# Recognizing a Helical Patch on a Nucleotidyl Transferase Domain

The surface covered by this binder consists of a loop and the helix that follows it. Prolines, a leucine, a valine and tyrosines offer nonpolar contact there, interspersed with polar and charged side chains. The target is a polymerase nucleotidyl transferase domain-containing protein from Lewinellaceae, and its partner is an 83-residue minibinder.

Target sequence: MNFDQRGLLIPPEKISFEQSQFAQIFVRDFPESSTRGSLFQAYQDYSGWFTQKITGSFVQWIGGSFTTAKRSPQDIDLVTLCAQEDLIKHDEILASETEKGNWKSRGVDAYVVGVRAYDAPDYPLYRSDFVYWIHQFSTTRRDRRGRKHARGFVEITFNGYSYE

Starting binder sequence: QNIITAREFVNLFKEFIDDDDDEDEEIEEFLGEEFTFDESIAREYLKRLKRFKEVLSKRSLKEYFDEFIKHMKKFYEKLKKQQ

The binder meets the patch with helices 3 and 4. Throughout, residues numbered 116 to 136 belong to the target, and all lower numbers to the binder. Each variant is made from the best design so far, the incumbent, and compared with it. The structures and effects on binding are a prediction model's presumably sensible guesses, and none has been measured.

## 1. F52Y, L56H and F68L

Binder F52 rests against target S128 and Y132, L56 grazes H135, and F68 covers P124. Swapping all three is predicted to weaken binding. The variant cannot be placed reliably on the target, so neither the added polarity nor the lost ring at 68 can be singled out.

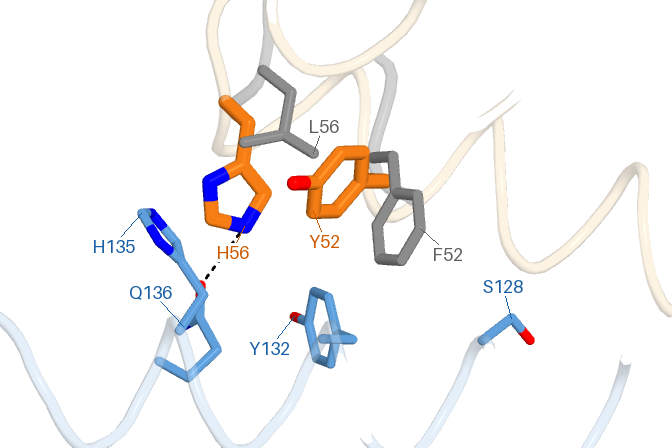
F52Y and L56H, with old side chains in gray, new ones in orange, and target S128, Y132, H135 and Q136 in blue. Only one of the repeated predictions is pictured each time, with dashes for its possible hydrogen bonds; some don't hold up in repeat predictions, and the text doesn't count them.

## 2. R48N

On helix 3, R48 lies along target L125 and S128 and forms a salt bridge with D129, although the like charge of R116 is close. Asparagine here is expected to reduce affinity. No dependable binding geometry emerges, probably because the short, neutral side chain lacks both arginine's reach and its attraction to D129.

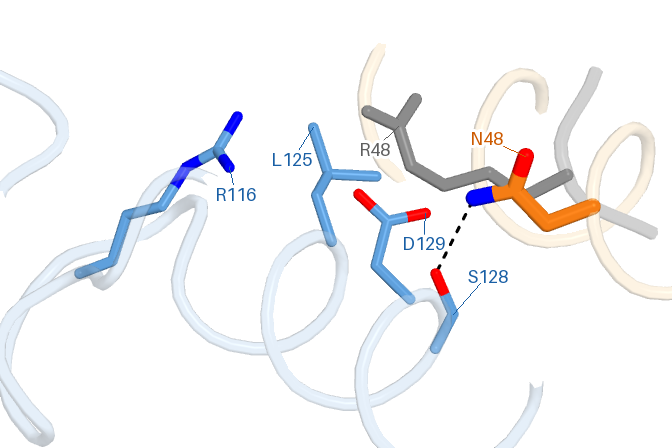
R48N beside target R116, L125, S128 and D129.

## 3. E44Q

E44, one turn earlier, leans on target L125. The swap to glutamine is predicted to strengthen binding greatly, and this variant becomes the incumbent. Q44 keeps the same contact, while binder F52 now also reaches V131. The two side chains are nearly identical in shape, so a likely explanation is that a neutral amide costs less than a carboxylate to shield from water beside a leucine.

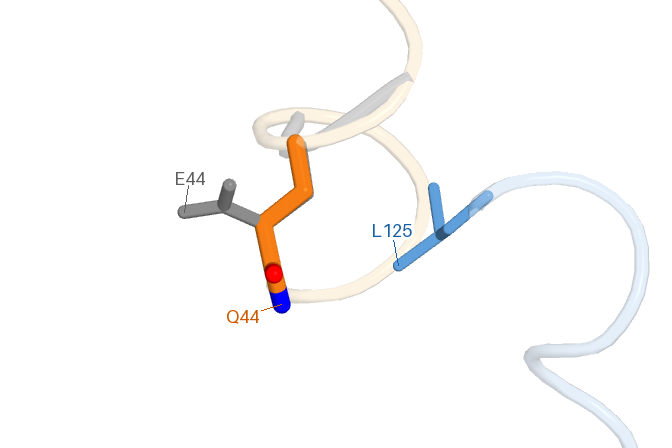
E44Q beside target L125.

## 4. E67L and M72F

Both positions lie on helix 4, where E67 brushes target R127 and M72 just reaches P121. The variant is far inferior by the score, and its placement is uncertain. Leucine may forfeit an attraction to R127, or the rigid phenyl ring may fit poorly where methionine can bend.

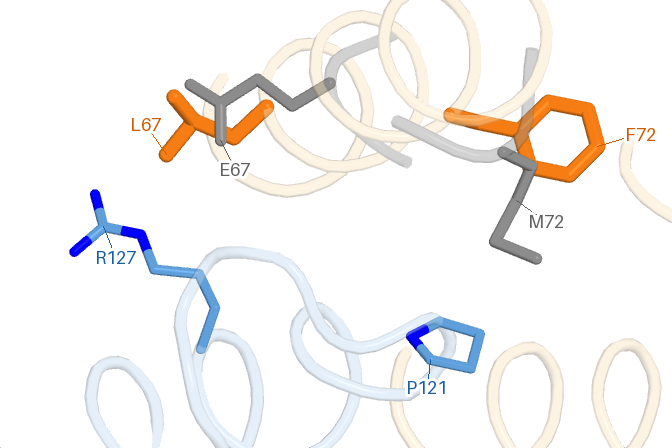
M72F and E67L laid onto the earlier design's pose, with target P121 and R127.

## 5. Q44F and F52S

Q44 touches target L125, while F52 spans S128, V131 and Y132. Together the swaps are expected to hurt badly, and the model finds no convincing complex. Serine would leave most of the phenyl ring's footprint uncovered, although extra bulk at 44 could also contribute.

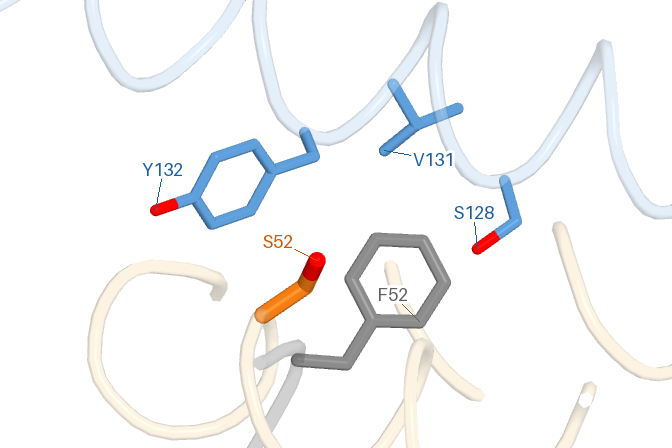
F52S with target S128, V131 and Y132.

## 6. Y45V, R48P and R51Q

Y45 covers target P124 and L125. R48 contacts L125 and S128 and hydrogen bonds to the L125 backbone, R51 touches Y132, and both arginines pair with D129. The triple swap is predicted to be severely damaging, with no settled binding mode. It removes both positive partners of D129, and the proline probably disturbs helix 3 as well.

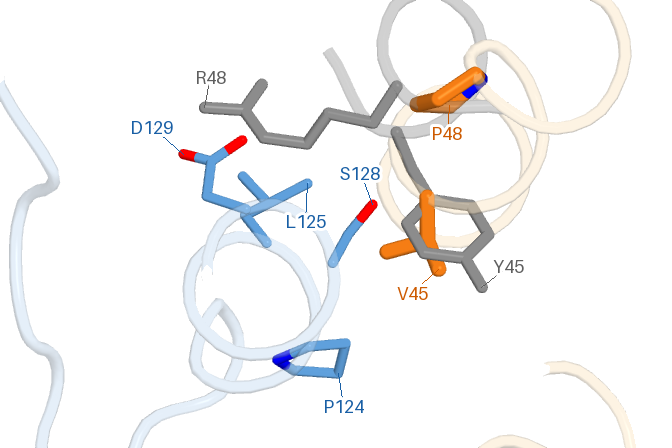
R48P and Y45V with target P124, L125, S128 and D129.

## 7. Y45F and Y64L

Y45 sits over target P124 and L125, and Y64 on helix 4 meets V131. This pair of swaps is expected to enhance affinity, and both pass into the new incumbent.

F45 retains the tyrosine's contacts, while L64 touches R127, S128 and V131. Elsewhere, F52 reaches D129, L56 settles against H135, and E67 forms a salt bridge with R127. R48 loses its backbone hydrogen bond and its S128 contact, and R51 its bridge to D129. Less polar side chains may let the helices seat differently, though neither swap can be credited alone.

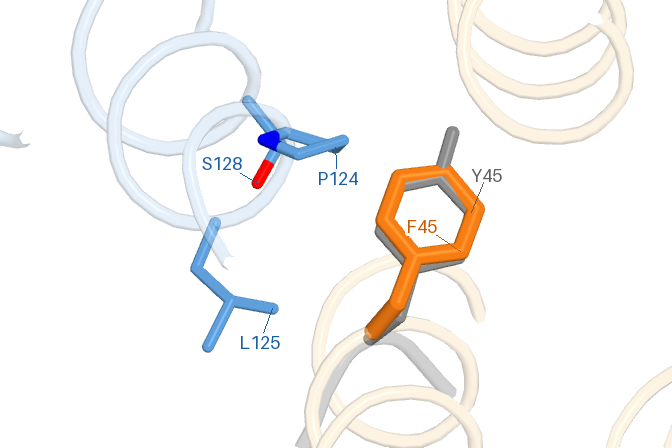
Y45F with target P124, L125 and S128.

## 8. Q44M and R48L

Q44 and R48 both contact target L125, and R48 still pairs with D129. These swaps are predicted to weaken binding sharply. No trustworthy complex results. Nonpolar side chains might suit L125, but plausibly cannot make up for the remaining salt bridge to D129.

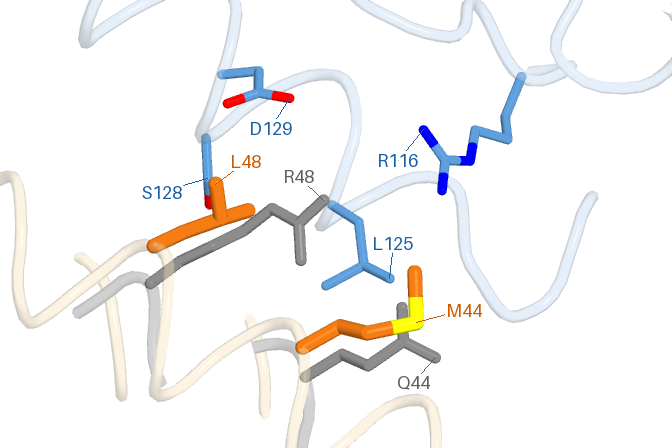
R48L and Q44M with target R116, L125, S128 and D129.

## 9. F52Y

F52 now lies against target S128, D129 and Y132. Tyrosine is predicted to be tolerated without real gain, so the incumbent stays. The new hydroxyl hydrogen bonds to D129 and L56 reaches V131, but R48 packs less closely against D129. These changes may roughly cancel.

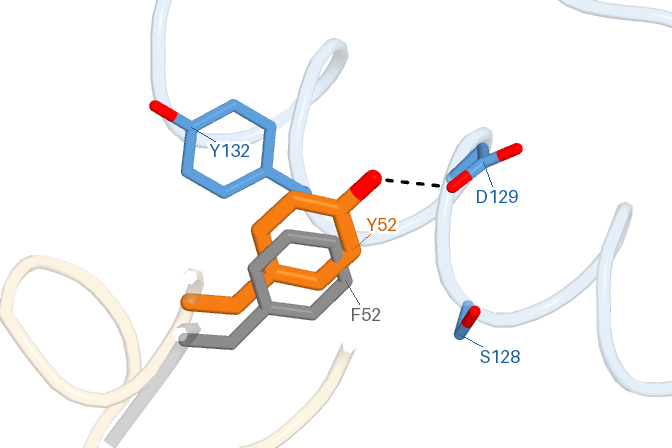
F52Y with target S128, D129 and Y132.

## 10. K47A, F52Y and F75V

K47 on helix 3 has no lasting target contact, F52 meets S128, D129 and Y132, and F75 on helix 4 covers P121. The combination is predicted to be advantageous and becomes the incumbent.

Y52 again hydrogen bonds to D129, V75 keeps P121, L56 gains V131, and H71 gains D119. Since F52Y alone makes little difference, the benefit presumably requires at least one other swap. Alanine may steady helix 3, or the smaller valine may let helix 4 approach the target loop.

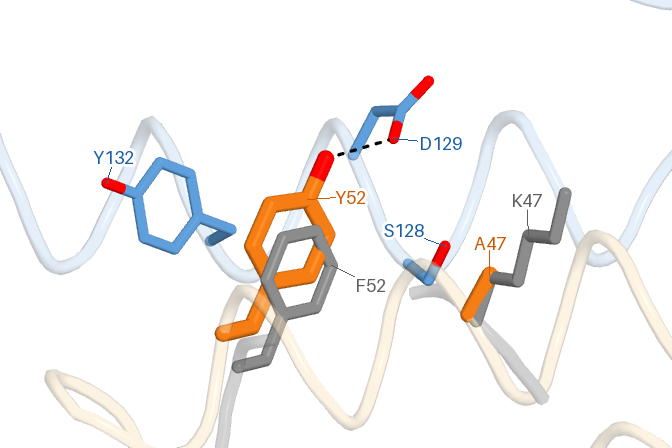
F52Y and K47A with target S128, D129 and Y132.

## 11. F45R, Y52H and E67T

F45 covers target P124, L125 and S128, Y52 contacts S128 and Y132 while bonding to D129, and E67 pairs with R127. Replacing them is expected to reduce affinity greatly, and the binder's position becomes uncertain. Possible causes include a charge placed on a nonpolar surface, a smaller ring at 52, and the lost salt bridge.

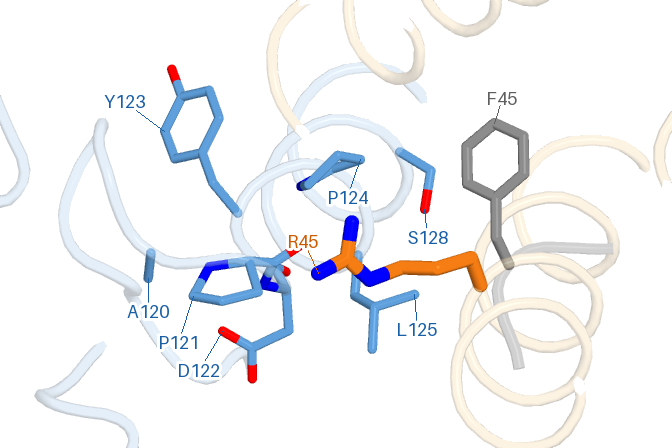
F45R laid onto the earlier design's pose, with target A120 through L125 and S128.

## 12. R48M and L56W

R48 crosses target L125 to pair with D129, while L56, in a binder loop, nestles among V131, Y132 and H135. By the score, this variant is far inferior. It has no reliable docked arrangement. Methionine offers length without charge, consistent with the earlier losses involving position 48, but tryptophan may also crowd the loop.

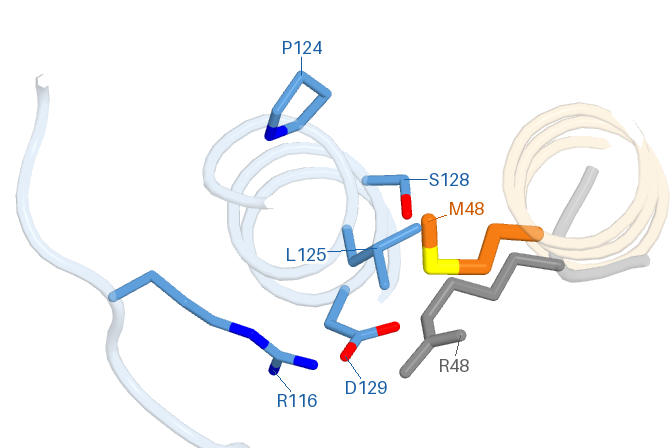
R48M laid onto the earlier design's pose, with target R116, P124, L125, S128 and D129.

## 13. K70E

K70 on helix 4 makes no persistent contact with the target. Reversing its charge is expected neither to help nor to hurt, and the swap is not kept. E70 likewise stays clear of the target, which probably explains the indifference.

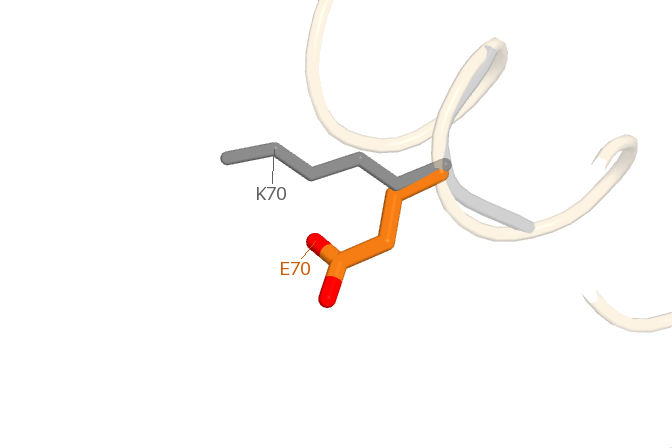
K70E, with no target residue near enough to draw.

## 14. I3K, G32N and S60T

These positions lie in strand 1, helix 2 and helix 4 respectively, and none steadily engages the target. The variant is about level by the score, leaving the incumbent in place. Only T60 reaches the target, skimming V131 and H135, apparently too lightly to matter.

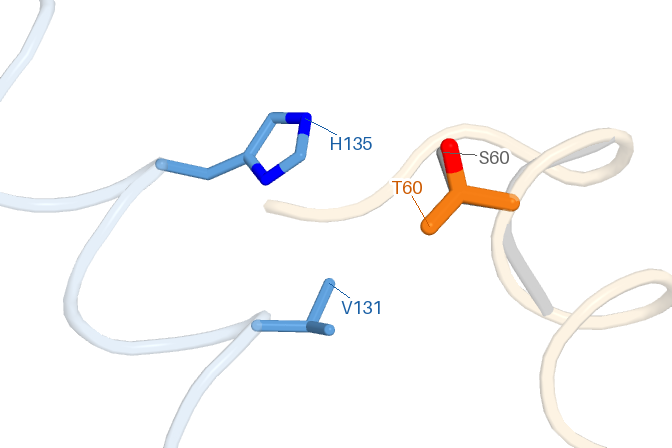
S60T with target V131 and H135.

## 15. T5K

T5 in strand 1 has no regular partner on the target. Lysine is predicted to leave binding essentially unchanged and is not carried forward. K5 finds no partner either. Binder M72 gains contact with P124 and K78 forms a salt bridge with D119, but the contacts do not explain why these bring no benefit.

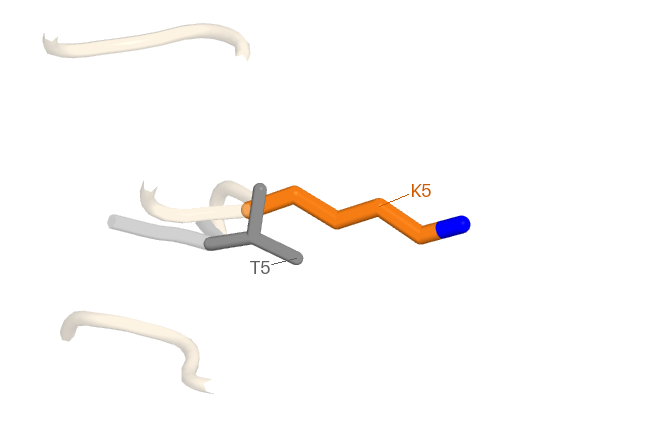
T5K, with no target residue close enough to show.

## 16. I41V, Y52W and V55A

I41 touches target P121 and D122, and Y52 lies against S128 and Y132 while bonding to D129. V55 contacts Y132 and H135, with a backbone hydrogen bond to the latter. The swaps are predicted to be highly damaging.

V41 loses P121, W52 keeps its neighbours but not the hydrogen bond, and A55 loses H135. The contacts of L56 with V131 and H71 with D119 also disappear. This suggests loosening at both ends and the centre of the interface, with no single swap isolated as the cause.

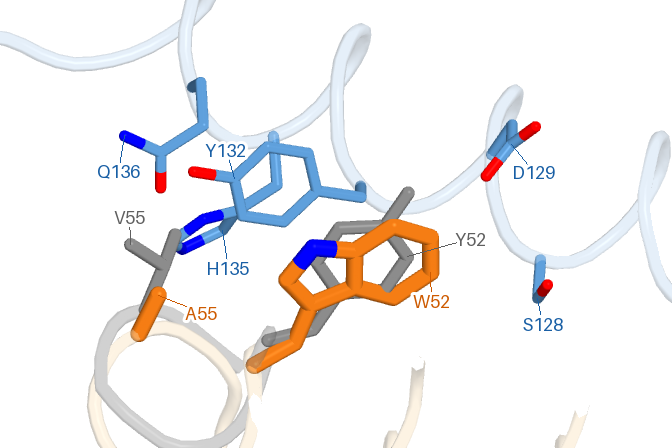
Y52W and V55A with target S128, D129, Y132, H135 and Q136.

## What this target wants from a binder

The best design overall is variant 10, which carries E44Q, Y45F, K47A, F52Y, Y64L and F75V. It is far superior to the start by the score, and its interface is modelled with confidence.

Final binder sequence: QNIITAREFVNLFKEFIDDDDDEDEEIEEFLGEEFTFDESIARQFLARLKRYKEVLSKRSLKELFDEFIKHMKKVYEKLKKQQ

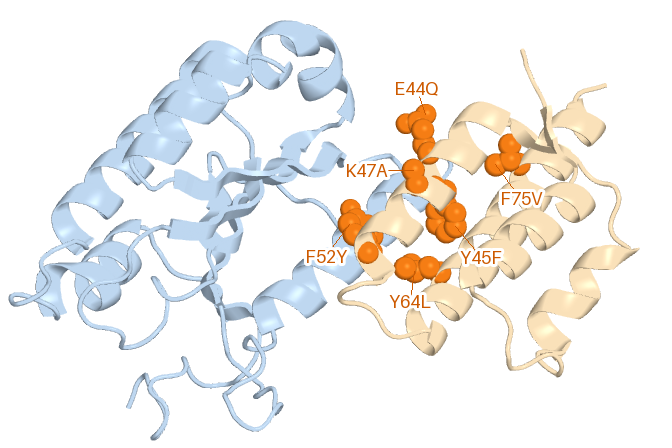
The final complex, with the target in pale blue, the binder in pale orange, and side chains that differ from the start as orange spheres.

The predictions most clearly favor two choices, each tested alone: glutamine over glutamate at binder position 44, beside target L125, and arginine at 48, reaching D129.

Around these, they favor nonpolar cover, though the evidence comes from combined swaps. Binder I41 and V75 meet target P121, F45 and F68 meet P124, and V55, L56 and L64 share the surface of V131, Y132 and H135. Position 52 suits phenylalanine or tyrosine against S128 and Y132. E67 supplies a countercharge for R127, while H71, never varied, contacts D119, Y123 and P124 and hydrogen bonds to the A120 backbone.

The predictions disfavor every tested replacement of R48. They also disfavor combinations that put proline in helix 3, place charge at 45, remove the acid at 67, replace L56, or put serine, histidine or tryptophan at 52. Variants confined to positions outside the interface leave predicted affinity about where it is.